The target was a nucleotidyltransferase family protein from Tepidiforma.

Target sequence: MDPRTRAIADWVVARLGGDPRIRRIILFGSRARGDARERSDVDLAIEAPGADPVAWDDILAALDEAPTLLQLDVVRLEDAPEALRAAIEREGIELHHAVAA

Starting minibinder sequence: HLSKEERKERVKLLRRRVLKFMKNEFRRVIKYAKENAPDGFTEADDDKLDELYAGLVDEAMKVEDGDFSPVLEKRKEDLAKFLSDKDLEDYLQ

Computed backbone of the complex, before any changes:
């Protein structure tokens, strides 16, 4: 993982890792595979079971504060098409996994 | 008279507006520089602007009293220097 992606990943975990509505945060796409270009988007999958629409909007709003001009493309894992979910589970890098309460 | 919670929420909302304003401004500067810089827009230029923006986010997160003027002044100075270094000072007019 290149330093730019790592810095963003670390920021995301620091910002969201304490949120009880979030079960997993997964980096996927070109930056997870290692074939990203300098300006490639940062693709994130977030698993947030039971988060209502307000909670989900809060999560997205928090990510808008990221200290980067790169675009963060966020997929809610529960809403992802089957093929995309399979790719995320196969190729993704898990950045955060909540311990069940 | 605002409660402590109401003041904190107001500052949070203002911070988000300031961050959105600055991000959009930096993206416009990137577009302008790509189209107009005599020596072109390089990977180093892109990295520099991303670093400057990250620094401004850091400063904005430290503001607790709702006065973002120091952050906005730093933003102005950072962009002016970048544009000057690229011979793009006309953007500022």
């Amino acid at each position: 993982m290149d330093p730019r992606t790592r810095a963003i990943a670390d920021w995301v975990v620091a910002r969201l890792g304490g949120d009880p509505r979030i079960r997993r945060i997964i980096l996927f796409g070109s930056r997870a595979r290692g074939d990203a270009r300098e300006r490639s988007d940062v693709d994130l999958a977030i698993e947030a079971p039971g988060a209502d629409p307000v909670a989900w909007d809060d999560i997205l709003a928090a990510l808008d504060e990221a200290p980067t001009l790169l675009q963060l493309d966020v997929v809610r894992l529960e809403d992802a098409p089957e093929a995309l979910r399979a790719a995320i589970e196969r190729e993704g890098i898990e950045l955060h996994h909540a311990v069940a309460a | 008279h605002l409660s402590k919670e109401e003041r904190k929420e107001r500052v949070k909302l203002l911070r988000r507006r300031v961050l959105k304003f600055m991000k959009n401004e930096f993206r416009r500067v990137i577009k302008y520089a790509k189209e107009n810089a005599p020596d072109g827009f390089t990977e180093a230029d892109d990295d520099k602007l991303d670093e400057l923006y990250a620094g401004l986010v850091d400063e904005a997160m430290k503001v607790e009293d709702g006065d973002f003027s120091p952050v906005l002044e730093k933003r102005k100075e950072d962009l002016a220097k970048f544009l000057s270094d690229k011979d793009l000072e006309d953007y500022l007019q």

All structures and binding outcomes described here were computed rather than measured.

## Candidate 1

Val57 to Leu, in the binder's second helix, was predicted to perform worse against the target than the running best, which remained the starting design. Valine had rested on target Pro67, and the longer leucine also reached target Glu65. Binder Arg16, meanwhile, lost its salt bridge to that glutamate, which may have outweighed the added packing.

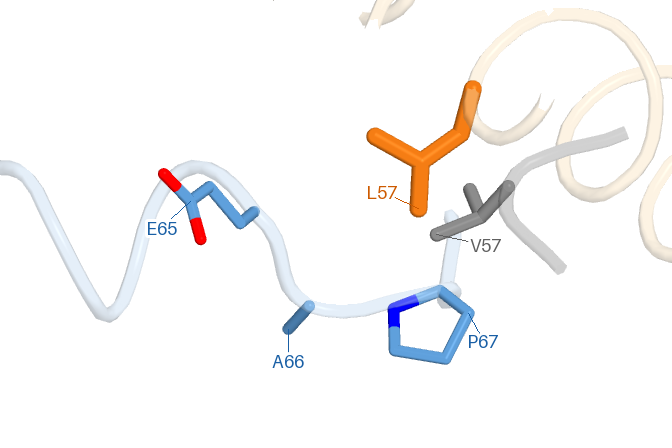
Binder Val57 to Leu, with the old side chain in gray, the new one in orange, and target Glu65, Ala66 and Pro67 in blue. Throughout, dashed lines are the polar contacts of just the one model drawn; the text counts only contacts that most of the models share.

## Candidate 2

The Leu19 to Ala variant, altered in the binder's first helix, was expected to bind far less tightly than the running best. Leucine had lain against target Glu65, whereas with alanine the binder could not be placed reliably on the target. A methyl group was probably too small to supply the same packing.

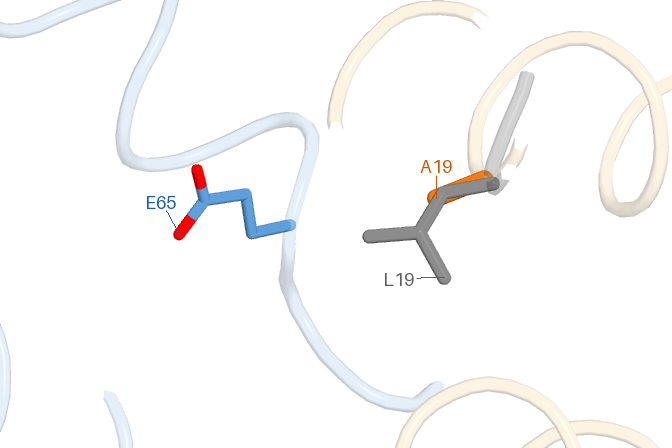
Binder Leu19 to Ala beside target Glu65.

## Candidate 3

Lys23 to Glu, in the binder's first helix, was predicted to be strongly affinity-lowering. Lysine had donated a hydrogen bond to the backbone of target Asp64, and the variant yielded no dependable complex. Glutamate could not donate that bond and was plausibly repelled by the target's acidic Asp64 and Glu65.

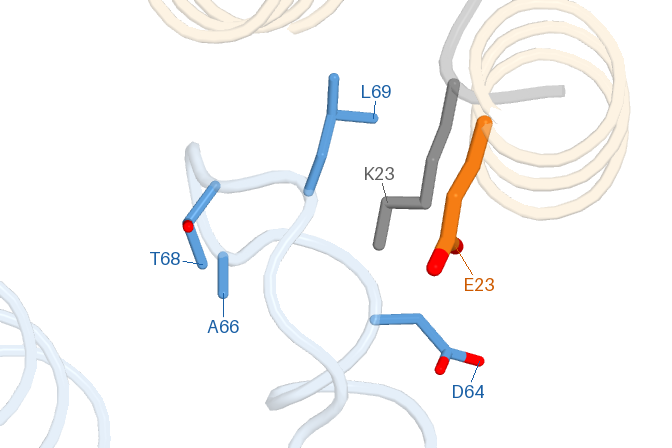
Binder Lys23 to Glu with target Asp64, Ala66, Thr68 and Leu69.

## Candidate 4

Binder mutations Arg27 to Lys, in the first helix, and Tyr53 to Ile, in the second, together seemed to hurt modelled binding badly. Lysine kept arginine's hydrogen bond to the backbone of target Leu69, and isoleucine, like tyrosine, lay along the target loop from Pro67 to Leu69. However, binder Ala54 and Val57 both lost contact with target Pro67. The second helix may have sat less snugly, although neither mutation could be singled out.

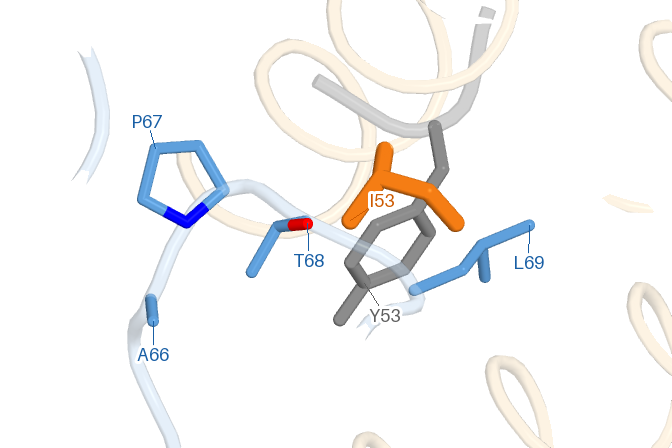
Binder Tyr53 to Ile with target Ala66 through Leu69.

## Candidate 5

Asp50 to Gln, in the binder's second helix, performed on par with the running best in the predictions. Aspartate had formed a salt bridge with target Arg4 and hydrogen bonds to target Thr68 and the Leu69 backbone. Of these, glutamine retained only the backbone bond, but it stayed against Arg4 and added packing on Leu69, which may have compensated. The mutation was not carried forward.

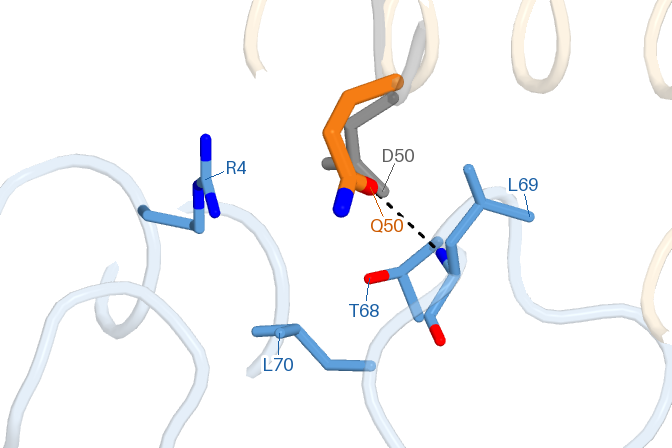
Binder Asp50 to Gln with target Arg4, Thr68, Leu69 and Leu70.

## Candidate 6

The Glu43 to Ser variant, altered in the binder's second helix, was expected to bind about as well as the running best. Glutamate had pressed against the similarly charged target Glu38, which serine hardly reached. Relief from repulsion and loss of packing may have cancelled out, and Glu43 stayed in the binder.

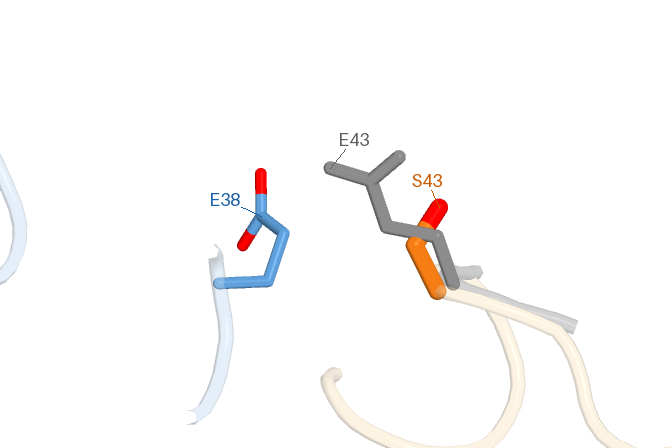
Binder Glu43 to Ser beside target Glu38.

## Candidate 7

Binder Asp50 to Glu was predicted to be affinity-enhancing, and this candidate became the running best. Glutamate preserved the hydrogen bonds to target Thr68 and the Leu69 backbone and added packing against Thr68. In this model its salt bridge went to target Arg39 instead of Arg4. Binder Arg27 also gained a hydrogen bond to the backbone of target Leu70. The extra methylene plausibly let the carboxylate meet the loop with better geometry.

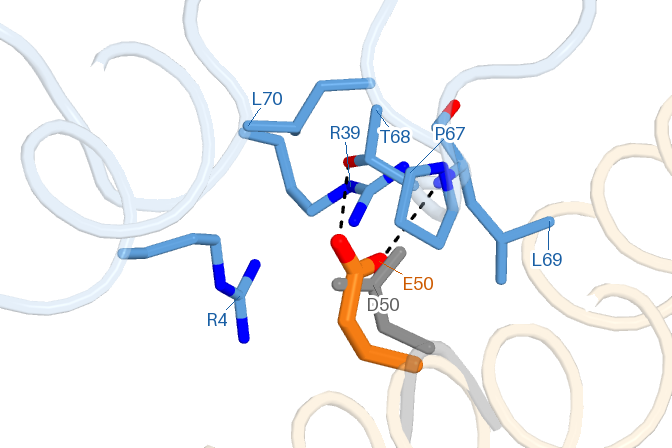
Binder Asp50 to Glu with target Arg4, Arg39 and Pro67 through Leu70.

## Candidate 8

Combining binder Lys23 to Glu with Tyr53 to Leu appeared to damage computed binding severely. Lysine had sat near target Asp64 and tyrosine had covered target Pro67 through Leu69, but no trustworthy bound arrangement emerged for the variant. Because Lys23 to Glu alone had given the same result earlier, little could be concluded about the leucine.

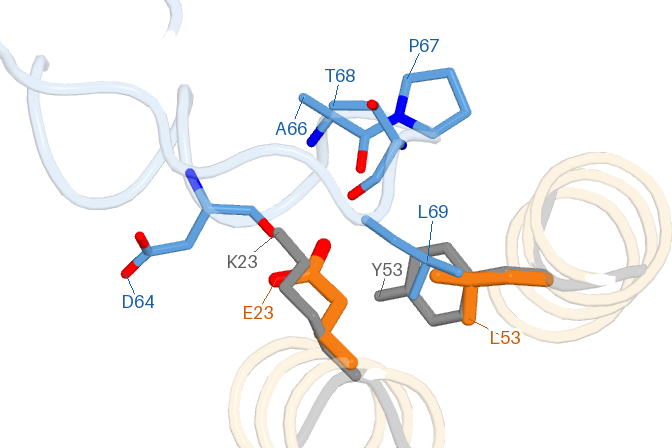
Binder Tyr53 to Leu and Lys23 to Glu, laid onto the earlier design's pose, with target Asp64 and Ala66 through Leu69.

## Candidate 9

Against the target, binder Glu50 to Tyr was predicted to perform far worse than the running best. Tyrosine kept the hydrogen bond to the backbone of target Leu69 and leaned on target Arg39, Leu69 and Leu70, but gave up the salt bridge and the bond to target Thr68. Glutamine had shed similar interactions without penalty, so the ring's bulk was a likely factor. Consistent with this, binder Leu19 lost its packing on target Glu65, and binder Arg27 its bond to target Leu70.

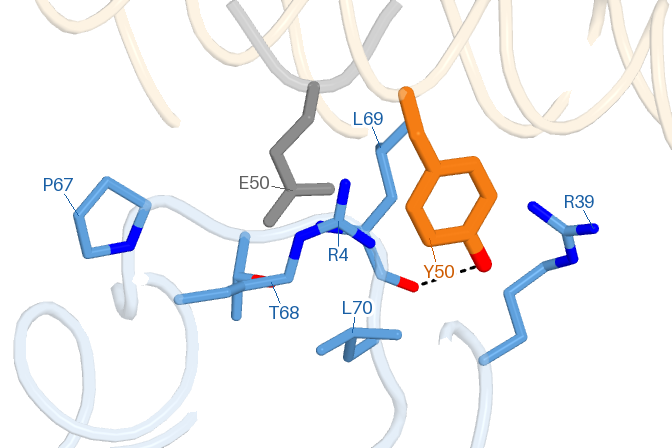
Binder Glu50 to Tyr with target Arg4, Arg39 and Pro67 through Leu70.

## Candidate 10

The Lys34 to Ile variant, altered in the binder's first helix, was expected to bind more tightly than the running best and was carried forward. Lysine had held a positive charge near target Arg39, whereas the neutral isoleucine only grazed that residue. No other contacts changed, suggesting that the gain came from removing repulsion.

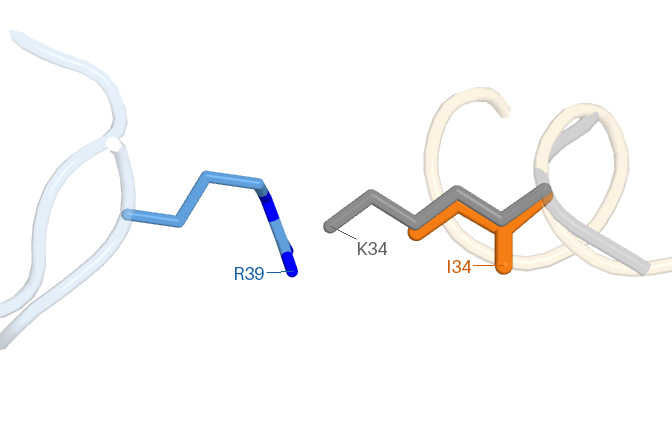
Binder Lys34 to Ile beside target Arg39.

## Candidate 11

Binder Lys23 to Arg and Asp47 to Gln were jointly predicted to enhance affinity, and both entered the running best. Lys23 had by now only skimmed the target, whereas arginine formed a salt bridge with target Asp64 and a hydrogen bond to its backbone. In the second helix, Asp47 had paired with target Arg4 but also sat near the acidic target Glu38; glutamine made no lasting contact. The firmer hold on Asp64, reduced repulsion or both could have been responsible.

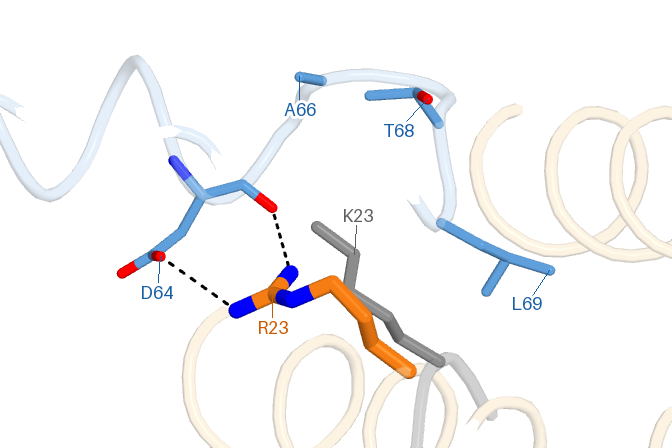
Binder Lys23 to Arg with target Asp64, Ala66, Thr68 and Leu69.

## Candidate 12

Asp46 to Met, in the binder's second helix, seemed to hurt predicted binding. Aspartate had formed a salt bridge with target Arg4 and rested against target Arg39, while methionine merely brushed them. An acid near these arginines was apparently worth its proximity to target Glu38.

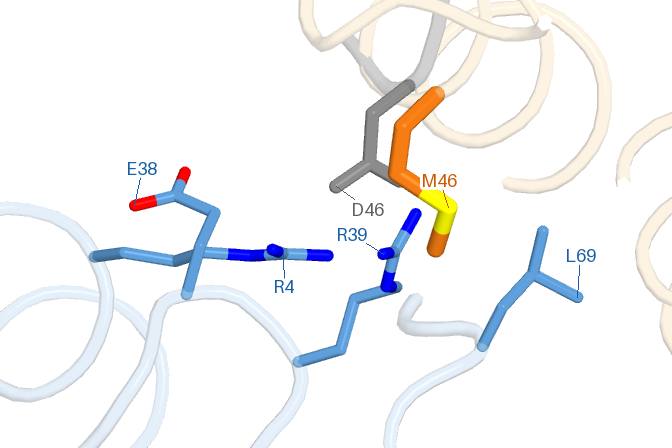
Binder Asp46 to Met with target Arg4, Glu38, Arg39 and Leu69.

## Candidate 13

The binder reversion Glu50 to Asp performed worse than the running best in the calculations. Both acids formed a salt bridge with target Arg4 and hydrogen bonds to target Thr68 and the Leu69 backbone, so local contacts did not explain the difference. Farther away, binder Arg16 exchanged its salt bridges to target Asp57 and Asp64 for a pairing with target Glu65, close to the positive target Arg15. The shorter side chain may have shifted how the binder sat.

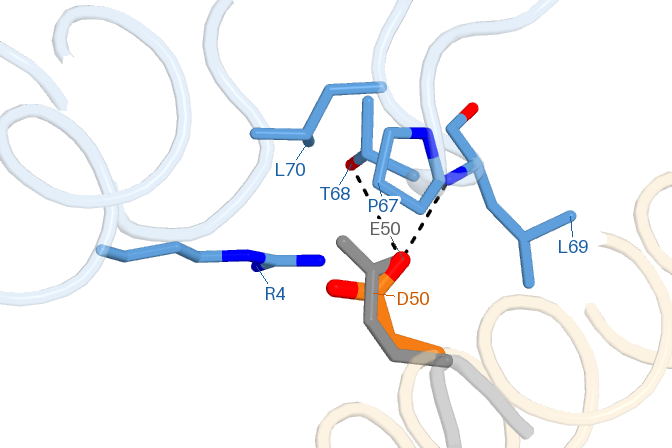
Binder Glu50 to Asp with target Arg4 and Pro67 through Leu70.

## Candidate 14

With Glu50 to Trp, the binder was expected to hold the target far less tightly than the running best. The indole spread across target Arg4, Ile8 and Thr68 through Leu70, but replaced none of glutamate's polar interactions. Binder Arg27 also lost its hydrogen bonds to target Leu70 and Gln71. As with tyrosine, a large ring appeared to disturb bonding along the loop.

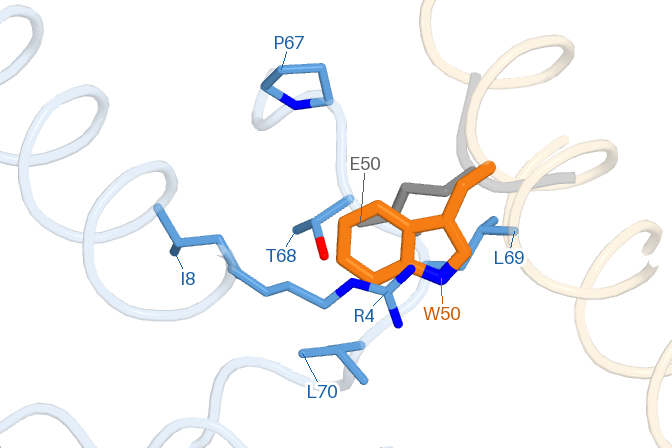
Binder Glu50 to Trp with target Arg4, Ile8 and Pro67 through Leu70.

## Candidate 15

Ile30 to Phe, in the binder's first helix, was computed to be affinity-lowering. Isoleucine had made only marginal contact with target Arg39 and Leu69. Phenylalanine settled against Arg39, and binder Asp46 gained a salt bridge to the same arginine. These added contacts did not account for the poorer outcome.

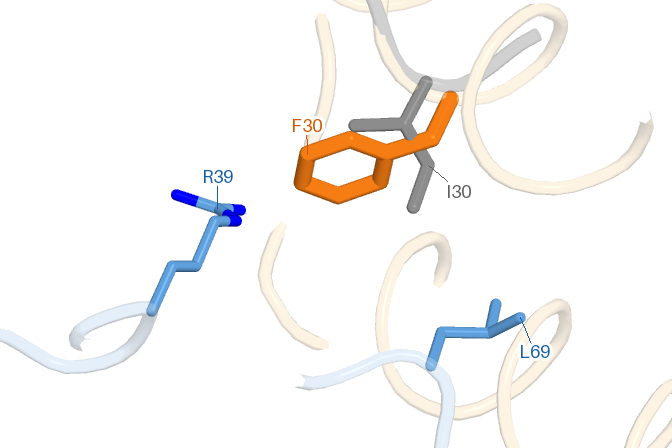
Binder Ile30 to Phe with target Arg39 and Leu69.

## Candidate 16

Binder Val57 to Leu, made this time on the updated running best, seemed not to matter for predicted binding and was not kept. Valine now scarcely reached the target, whereas leucine met target Glu65 and Pro67, although binder Tyr53 lost its own contact with that proline. Binder Arg16 no longer had a salt bridge to target Glu65 to lose, perhaps explaining why the earlier penalty did not recur.

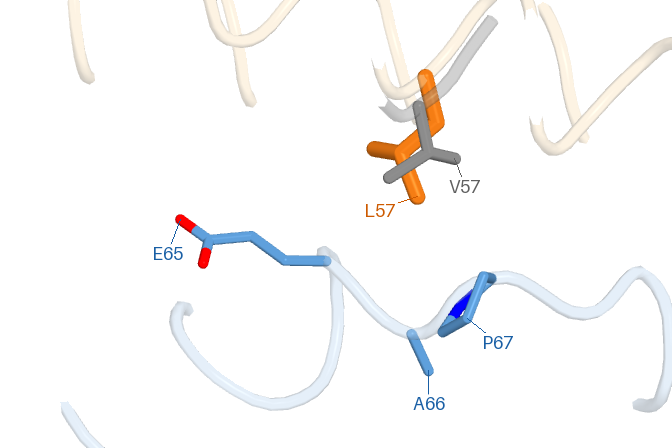
Binder Val57 to Leu with target Glu65, Ala66 and Pro67.

## Candidate 17

Leu19 to Glu with Phe26 to Tyr, both in the binder's first helix, was predicted to perform far worse than the running best. Tyrosine lay on target Leu69 as phenylalanine had, but glutamate largely lost leucine's contact with target Glu65. Binder Arg16 also lost its salt bridges to target Asp57 and Asp64. A new negative charge beside this acidic patch was the likelier cause, although the mutations were not tested separately.

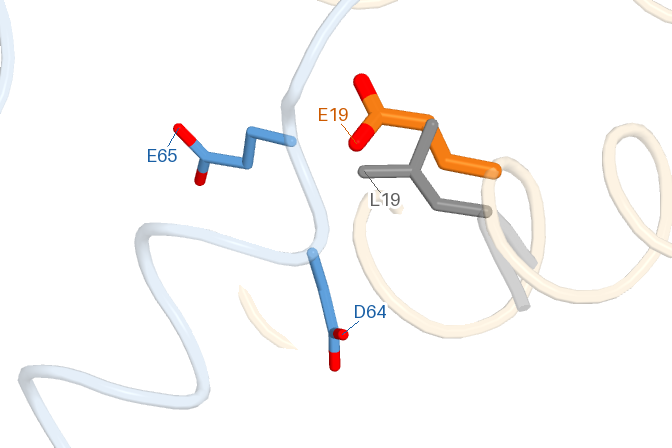
Binder Leu19 to Glu with target Asp64 and Glu65.

## Candidate 18

The binder carrying Arg27 to Glu and Tyr53 to Glu was expected to bind much less tightly than the running best. Arginine had hydrogen-bonded to target Gln71 and the backbones of target Leu69 and Leu70, while tyrosine had covered target Pro67 through Leu69. The variant could not be positioned with any certainty. Loss of the hydrogen-bond donor, loss of the ring and the added negative charge could each have contributed.

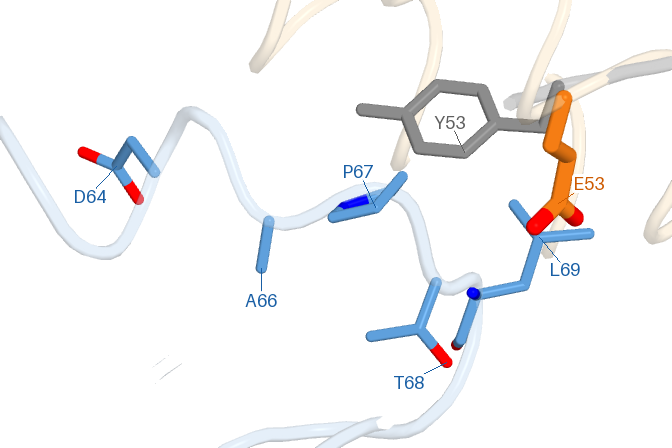
Binder Tyr53 to Glu, laid onto the earlier design's pose, with target Asp64 and Ala66 through Leu69.

## Final design and target preferences

The best design overall was candidate 11, which carried Lys23 to Arg, Lys34 to Ile, Asp47 to Gln and Asp50 to Glu. It was predicted to bind far better than the starting design, and its interface was modelled with confidence.

Final sequence: HLSKEERKERVKLLRRRVLKFMRNEFRRVIKYAIENAPDGFTEADDQKLEELYAGLVDEAMKVEDGDFSPVLEKRKEDLAKFLSDKDLEDYLQ

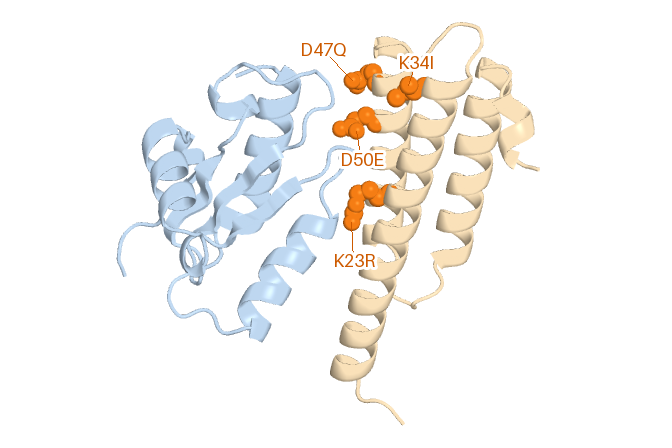
The final complex, with the target in pale blue, the binder in pale orange and side chains that differ from the start as orange spheres.

The predictions favored a binder that held the target loop from Pro67 to Gln71 through both hydrogen bonds and packing. Binder Arg27 and Glu50 supplied the bonds, largely to backbone atoms, while the rings of binder Phe26 and Tyr53 supplied packing. Glutamate was the best residue tried at position 50, where it also paired with target Arg4. Positions 26, 27 and 53 were mutated only in combinations, so their individual requirements were less certain.

Facing the target's acidic Asp57, Asp64 and Glu65, the favored design offered positive side chains at Arg16, Lys20 and Arg23, with the hydrophobic Leu19 and Met61 lying against target Glu65. Near target Arg4 and Arg39 the preference reversed, favoring an acid at binder position 46 and a neutral residue over lysine at 34.

On the binder, the predictions argued against glutamate at position 23, alanine at 19, methionine at 46 and aromatic rings at 30 or 50. Less directly, they also argued against acids at 19, 27 and 53. Added bulk generally brought no predicted benefit, whereas matching the target's local charge and preserving hydrogen bonds to its loop generally did.